Interviewer: The surface this nanobody covers is a stretch of beta strands and a neighbouring loop on a putative pterin-4-alpha-carbinolamine dehydratase from Litorimonas taeanensis.

The target sequence is: METLNPKDVAQDLDGWTGGDDFITKVFRFDDFAQAFGWMTQIAIIADKMDHHPEWFNVYNRVDVTLTTHDAGGVTEKDVTLAKAMEKAAT

The starting nanobody is: DVQLVESGGGSVQAGGSLRLSCAASGKTYYLRMFGWFRQAPGKEREGVAAGFTYNGRRYYADSVKGRFTVSLDNAENTVYLQMNSLKPEDTALYYCAAAEEISAEYFEAEKYDYWGQGTQVTVSS

Co-folded model of the target and the binder:
Amino acid sequence: METLNPKDVAQDLDGWTGGDDFITKVFRFDDFAQAFGWMTQIAIIADKMDHHPEWFNVYNRVDVTLTTHDAGGVTEKDVTLAKAMEKAAT
Amino acid sequence: DVQLVESGGGSVQAGGSLRLSCAASGKTYYLRMFGWFRQAPGKEREGVAAGFTYNGRRYYADSVKGRFTVSLDNAENTVYLQMNSLKPEDTALYYCAAAEEISAEYFEAEKYDYWGQGTQVTVSS
């Protein structure tokens, strides 16, 4: 699987930024129940893809970092998961 | 409401090693990103190492890759910078910094909320 340029990828994803080998975004929700509900939806998708985010939750905030460890950078799997995260948050 | 205190600076000969420490106190649970910056006399402050508190990702400026290692001890709320194979050009005042929000701009000083006082590192030839 080919790696992508993280900064180019992030330009096409509203609110995401790209580092050396990852893309990242902070998601905010109204409360914990909405944040955790969103995480549960994403967990089902991530499990089916066998591709999982690095993330941290406190109350209504979820800090997300996406990368493909086996590829050593950002791949289409990260882009697919990021788009699913955005769709579920709307 | 976070305090950062650096220690471990000093003088060494080129090729030597130093380990800097940055002890964090206060509301440290919400910190998500940390970094080490340095400023040599007459130069702009530059980021040299950074990382996230909730994963193991660590980043280095090209000038220090392979020589410096940054690490976090969550139990002690302390960030370390291990500096090996030191060169005279590493001479600078070294600052520890931390932020409540992550950013891919981890070498940009304006992304950091809290700063330590700095600790001097001097490398003689």
């Amino acid at each position: 699987m080919e790696t992508l340029n993280p900064k180019d990828v992030a330009q096409d994803l509203d609110g995401w930024t790209g580092g050396d080998d990852f893309i990242t975004k902070v998601f905010r929700f109204d409360d914990f129940a909405q944040a955790f509900g969103w995480m549960t939806q994403i967990a089902i998708i991530a499990d089916k893809m066998d591709h999982h985010p690095e993330w941290f939750n406190v109350y209504n905030r979820v800090d997300v970092t996406l990368t493909t460890h086996d590829a050593g950078g950002v791949t289409e799997k990260d882009v697919t998961l990021a788009k699913a995260m955005e769709k579920a948050a709307t | 409401d976070v305090q950062l205190v650096e220690s471990g600076g000093g003088s060494v000969q080129a090729g030597g090693s130093l380990r800097l420490s940055c002890a964090a106190s206060g509301k440290t649970y919400y910190l998500r990103m940390f970094g080490w910056f340095r400023q040599a006399p007459g130069k702009e402050r530059e980021g040299v190492a950074a990382g996230f508190t909730y994963n193991g990702r660590r980043y280095y400026a090209d000038s220090v890759k392979g020589r410096f290692t940054v690490s976090l001890d969550n139990a002690e709320n302390t960030v370390y910078l291990q500096m090996n194979s030191l060169k005279p050009e590493d001479t600078a005042l070294y600052y520890c910094a931390a932020a409540e929000e992550i950013s891919a701009e981890y070498f940009e000083a304006e992304k950091y909320d809290y700063w330590g006082q700095g600790t001097q590192v001097t490398v003689s030839s």

How do they meet?

Designer: All three binding loops, CDR1 to CDR3, touch a mix of aromatic, polar and charged side chains. Every structure and outcome here is computed rather than measured. Numbering is sequential along each chain, with no antibody scheme.

Interviewer: Call the best design so far the template. Should I worry about mutating its arginine 32 to isoleucine?

Designer: No, predicted binding is about the same. This CDR1 position loses a salt bridge to target Asp63 but also a like-charge encounter with target Arg61, which may cancel out. Arginine stays.

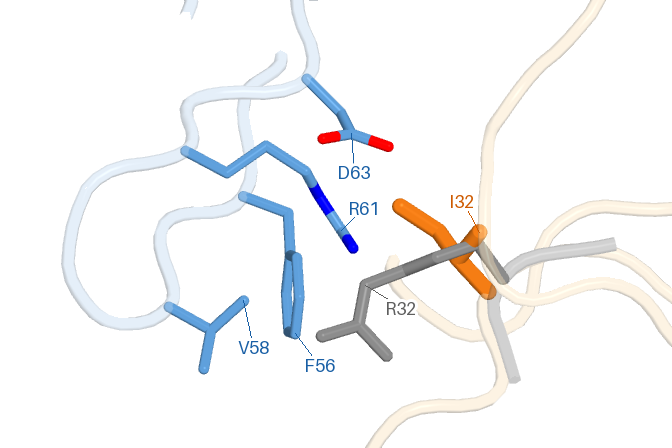
Arginine 32 (gray, old) to isoleucine (orange, new), with target Phe56, Arg61 and Asp63 (blue). Dashes in these pictures mark polar contacts in a single prediction; the description keeps to bonds found in a majority of the models.

Interviewer: Would isoleucine 102 to tyrosine with tyrosine 106 to arginine be a gain or a loss?

Designer: A predicted loss. In CDR3, Ile102 lies against target Val26 and Asp63, while Tyr106 meets target Asp20 and Phe22. The variant has no reliable placement, and neither mutation can be singled out.

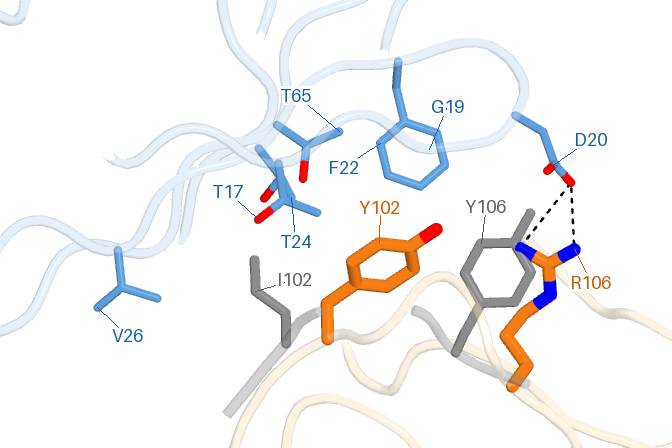
Isoleucine 102 to tyrosine and tyrosine 106 to arginine, with target Asp20, Phe22 and Val26.

Interviewer: With arginine 32 to glycine and tyrosine 54 to phenylalanine, is the binder less sticky?

Designer: No, it is predicted to be far stickier, and becomes the template. Gly32 hardly reaches the target. In CDR2, Phe54 gives up a hydrogen bond to target Thr65 but adds target Glu54 and Asp63 to its packing against Trp55 and Phe56. Binder Tyr30 and Phe52 also gain contacts. Trimming bulk may allow closer seating, though the two mutations' effects can't be separated.

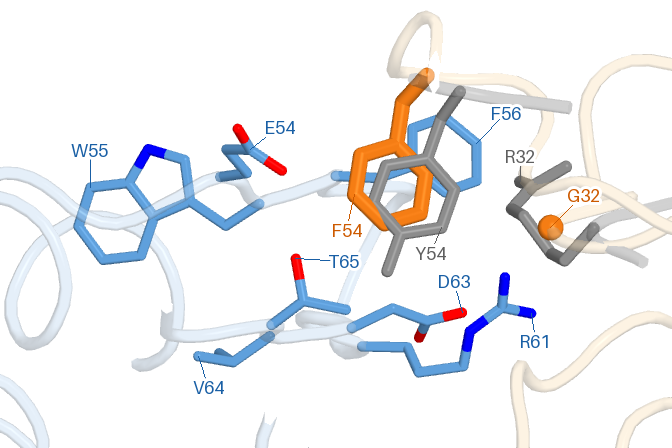
Arginine 32 to glycine and tyrosine 54 to phenylalanine, with target Trp55, Phe56 and Asp63.

Interviewer: Would serine 103 to tyrosine outcompete that template?

Designer: No, it is expected to lose badly. Both side chains only graze the target. Contacts shift elsewhere, so the large ring may disturb CDR3.

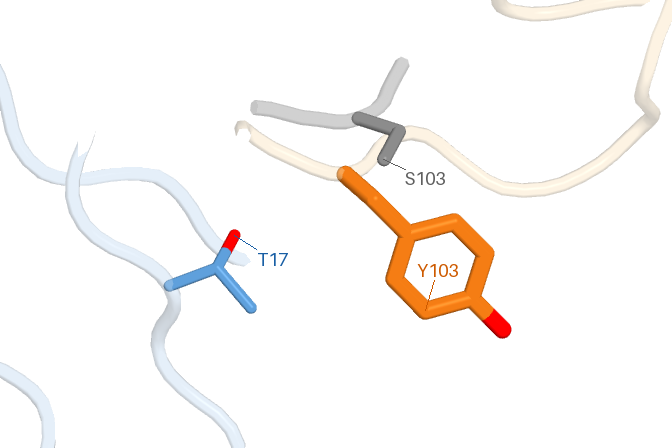
Serine 103 to tyrosine, with target Thr17.

Interviewer: Should I be concerned about tyrosine 30 to glycine?

Designer: Yes, predicted binding worsens greatly. The backbone hydrogen bond to target Arg61 survives, but the ring's apparently valuable packing against target Val58 goes.

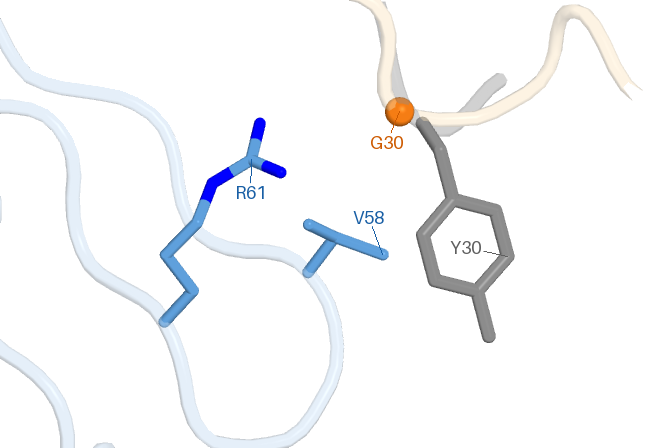
Tyrosine 30 to glycine, with target Val58 and Arg61.

Interviewer: Is tyrosine 59 to methionine a gain or a loss?

Designer: Neither, as modelled, so tyrosine stays. Its contact with target Phe22 disappears, but binder Arg57 picks one up, perhaps compensating.

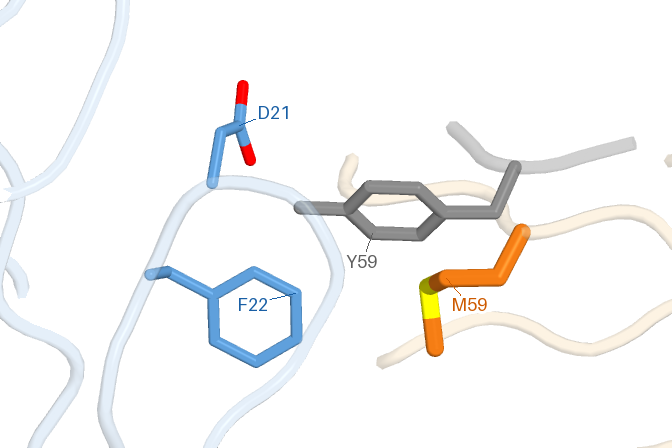
Tyrosine 59 to methionine, with target Asp21 and Phe22.

Interviewer: Does phenylalanine 54 to aspartate make the binder less sticky?

Designer: Yes, far less in the prediction. Aspartate still touches target Phe56 but loses the ring's other packing and puts negative charge beside target Asp63, which probably repels it.

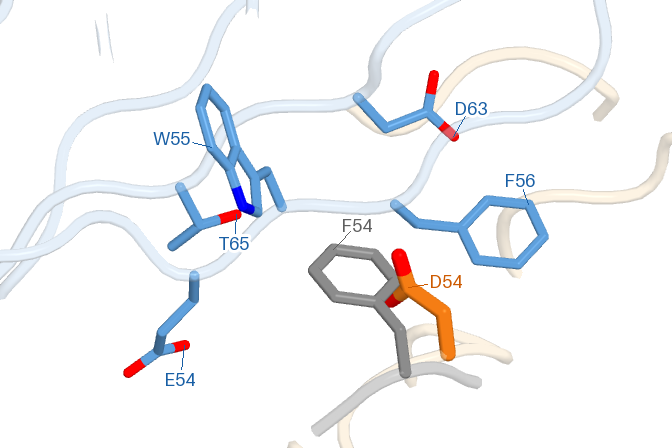
Phenylalanine 54 to aspartate, with target Trp55, Phe56 and Asp63.

Interviewer: Would tyrosine 30 to phenylalanine plus alanine 104 to arginine beat the template?

Designer: No, it is predicted to fall far behind, with no dependable binding arrangement. Binder Ala104 nestles against target Thr17, Gly18 and Phe22, where arginine may not fit, but either mutation could be responsible.

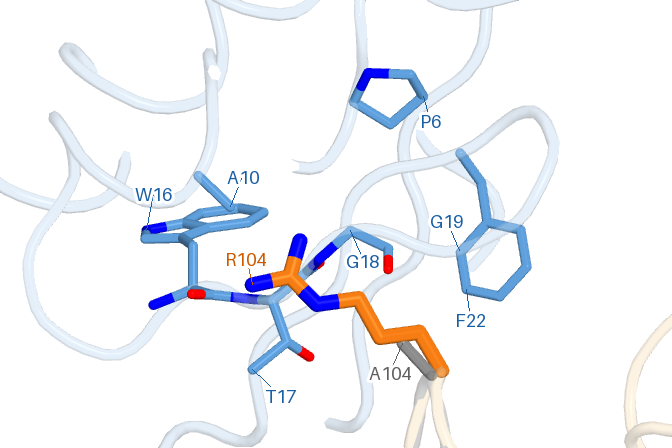
Alanine 104 to arginine, overlaid on the template's pose, with target Thr17, Gly18 and Phe22.

Interviewer: Is phenylalanine 52 to tryptophan cause for worry?

Designer: Yes, binding is predicted to worsen. Tryptophan keeps target Phe22 and trades packing against target Thr65 for a hydrogen bond. Binder Phe54 loses touch with target Glu54, suggesting that the bigger ring nudges its neighbour.

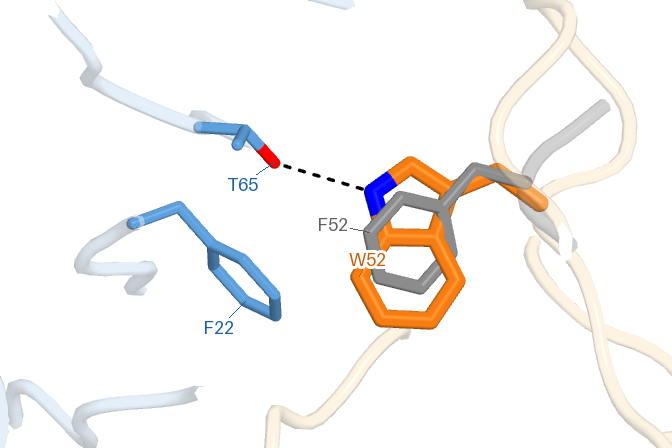
Phenylalanine 52 to tryptophan, with target Phe22 and Thr65.

Interviewer: Alanine 104 to threonine: gain or loss?

Designer: Neither is predicted, so alanine stays. Threonine adds a hydrogen bond to target Thr17 and touches target Gly19, but extra contacts need not improve a design.

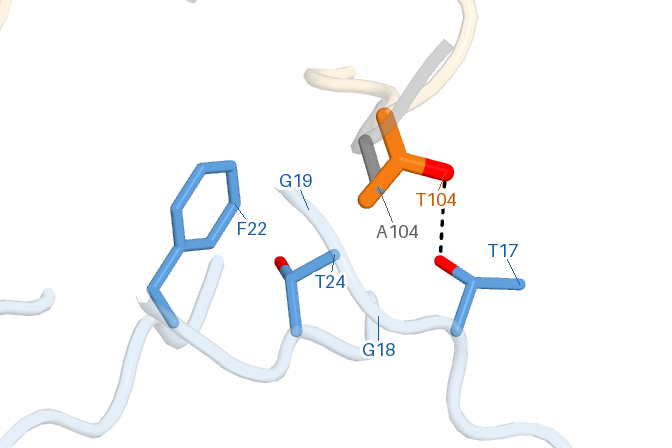
Alanine 104 to threonine, with target Thr17, Gly19 and Phe22.

Interviewer: Does glutamate 105 to phenylalanine reduce stickiness?

Designer: No, predicted binding improves, and this becomes the template. Glutamate has no lasting target contact, whereas the ring rests on target Thr17, plausibly covering its methyl group.

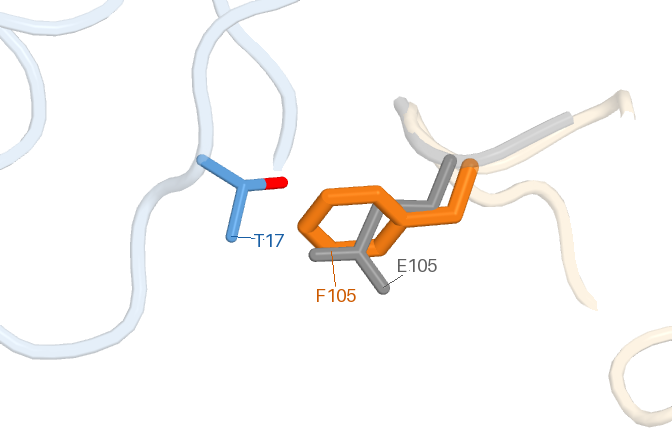
Glutamate 105 to phenylalanine, with target Thr17.

Interviewer: Would tyrosine 59 to methionine with isoleucine 102 to leucine outcompete it?

Designer: They look evenly matched in the prediction, so the template stands. Met59 lets go of target Asp20, Asp21 and Phe22. Leu102 loses a backbone hydrogen bond to target Asp63 but adds packing against target Thr24 and Val26, possibly offsetting the losses.

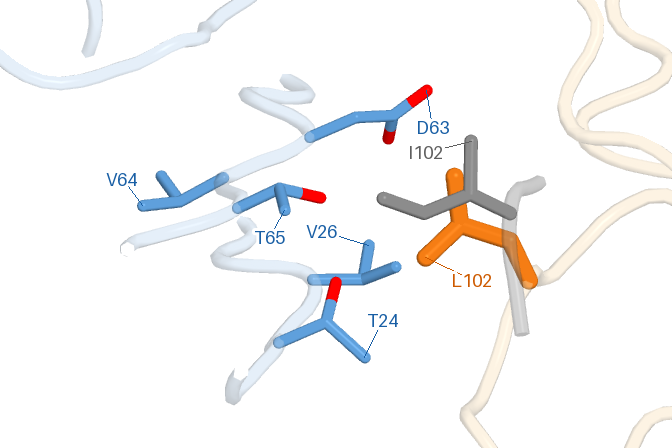
Isoleucine 102 to leucine, with target Thr24, Val26 and Asp63.

Interviewer: Should I worry about tyrosine 29 to phenylalanine with glutamate 100 to tyrosine?

Designer: Yes, modelled binding is far worse. Position 29 still only brushes the target, and position 100 keeps its backbone hydrogen bond to target Arg61. The contacts don't explain this result.

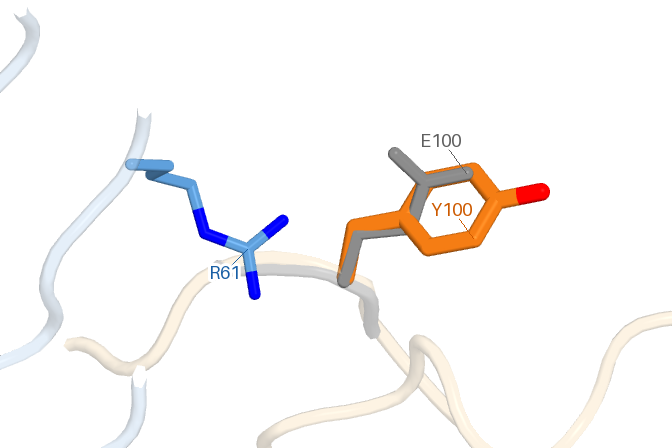
Glutamate 100 to tyrosine, with target Arg61.

Interviewer: Would glutamate 101 to isoleucine be a gain or a loss?

Designer: A large predicted loss. The salt bridge to target Arg28 and packing against target Val26 vanish, as does binder Ile102's backbone hydrogen bond. An acid seems well suited between target Arg28 and Arg61.

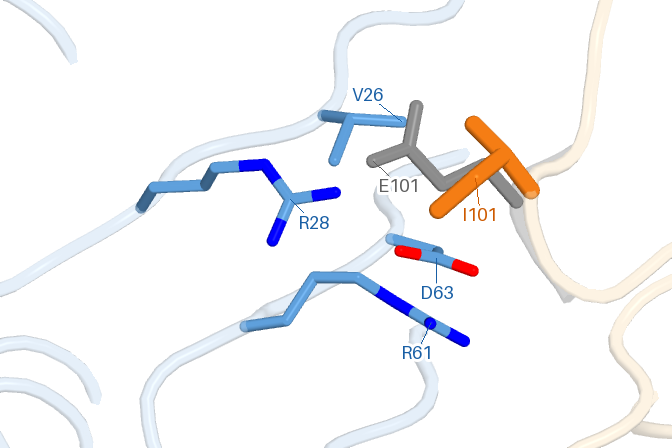
Glutamate 101 to isoleucine, with target Val26, Arg28 and Arg61.

Interviewer: With tyrosine 30 to phenylalanine alone, is the binder less sticky?

Designer: Yes, far less, as computed. Its contacts with target Val58 and Arg61 persist, while binder Phe52, Tyr59 and Glu101 lose interactions. The hydroxyl seems to matter, though the local contacts don't show why.

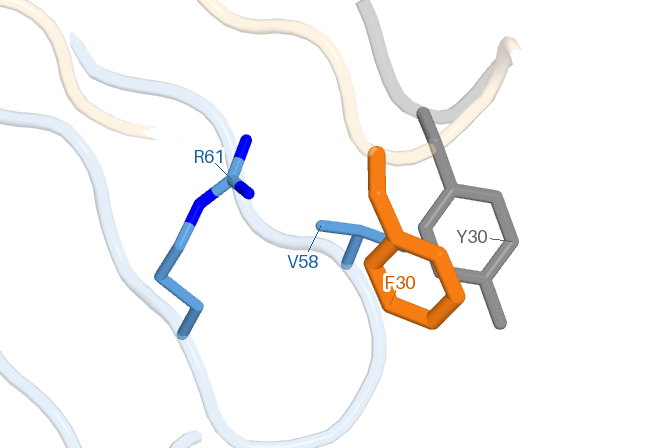
Tyrosine 30 to phenylalanine, with target Val58 and Arg61.

Interviewer: Could glutamate 100 to aspartate with isoleucine 102 to glutamine beat the template?

Designer: No, it is expected to lose. Asp100 keeps the backbone bond to target Arg61, while Gln102 leaves target Asp63 to hydrogen-bond with target Thr24 and Thr65. Binder Phe52 and Phe54 lose some packing, which may outweigh the new bonds. Either mutation could be the cause.

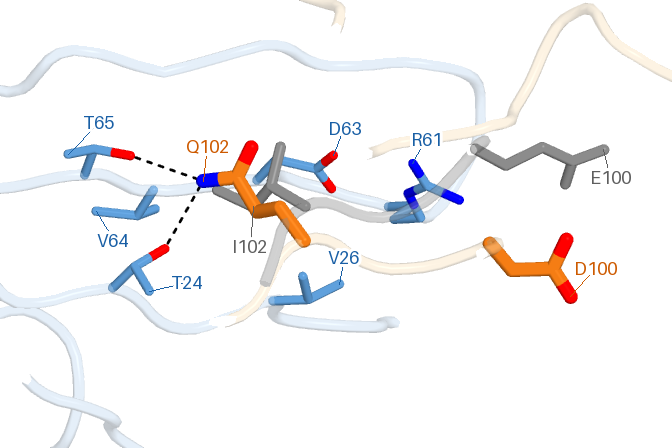
Glutamate 100 to aspartate and isoleucine 102 to glutamine, with target Thr24, Arg61 and Thr65.

Interviewer: Should arginine 57 to leucine concern me?

Designer: No, it is predicted to enhance binding, and becomes the template. This CDR2 position gives up salt bridges to target Asp21 and Glu54 and settles against target Phe22, while binder Phe54 gains target Asp63 and Thr65. Burying nonpolar surface may be worth more here than charge pairs that compete with water.

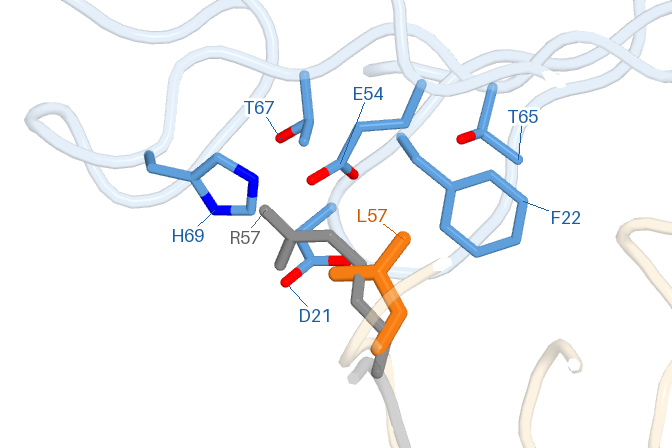
Arginine 57 to leucine, with target Asp21, Phe22 and Glu54.

Interviewer: Is leucine 31 to glutamate a gain or a loss?

Designer: A large loss, as modelled. Glutamate makes fuller contact with target Phe56, but binder Tyr30 loses both target Val58 and Arg61, suggesting that CDR1 shifts.

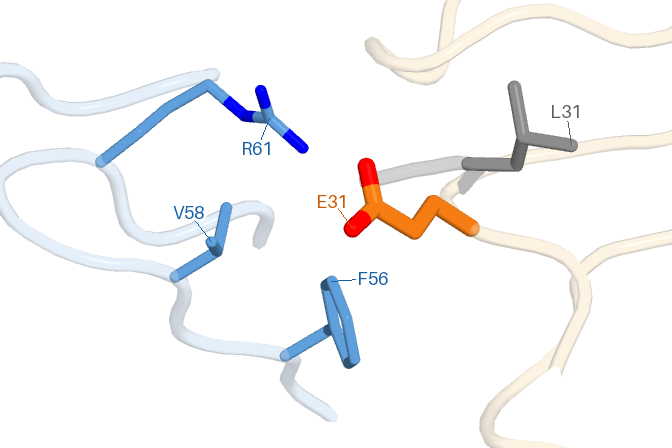
Leucine 31 to glutamate, with target Phe56, Val58 and Arg61.

Interviewer: Do phenylalanine 52 to histidine and phenylalanine 54 to isoleucine together lessen stickiness?

Designer: Yes, predicted binding drops sharply, and no convincing complex emerges. The template's rings cover target Phe22, Trp55, Phe56 and Thr65. Replacing both probably undoes that packing, though their separate shares are unknown.

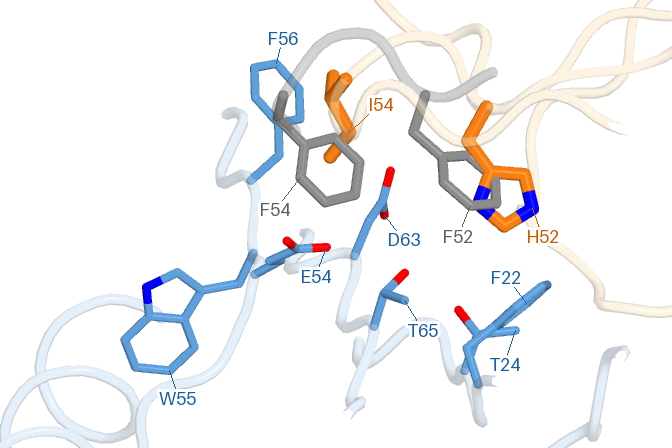
Phenylalanine 52 to histidine and phenylalanine 54 to isoleucine, with target Phe22, Trp55 and Phe56.

Interviewer: Which design comes out best?

Designer: The one carrying arginine 32 to glycine, tyrosine 54 to phenylalanine, arginine 57 to leucine and glutamate 105 to phenylalanine. It is predicted to bind far better than the start, with a confidently modelled interface.

Its sequence is: DVQLVESGGGSVQAGGSLRLSCAASGKTYYLGMFGWFRQAPGKEREGVAAGFTFNGLRYYADSVKGRFTVSLDNAENTVYLQMNSLKPEDTALYYCAAAEEISAFYFEAEKYDYWGQGTQVTVSS

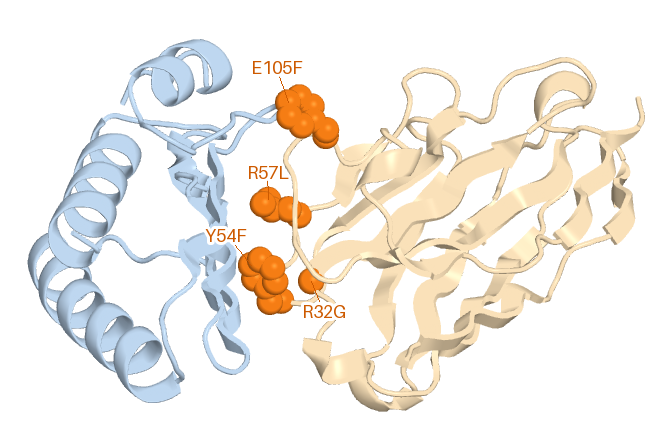
The final complex, with the target pale blue, the binder pale orange and mutated side chains as orange spheres.

Interviewer: What does this target want from a binder?

Designer: The predictions favor nonpolar packing from CDR2: binder Phe54, paired with glycine at 32, over target Trp55 and Phe56, and binder Phe52 and Leu57 against target Phe22. They also favor binder Tyr30, hydroxyl included, beside target Val58 and Arg61.

In CDR3 they favor glutamate at 101 for target Arg28, an aliphatic side chain at 102, a small one at 104, and phenylalanine at 105 for target Thr17. Binder Glu100 and Tyr106 keep their hydrogen bonds, though neither is changed alone, and position 59 tolerates methionine.

They disfavor acids at binder positions 31 and 54, a bigger ring at 52 and tyrosine at 103. Added hydrogen bonds tend not to help when established packing is lost along the way.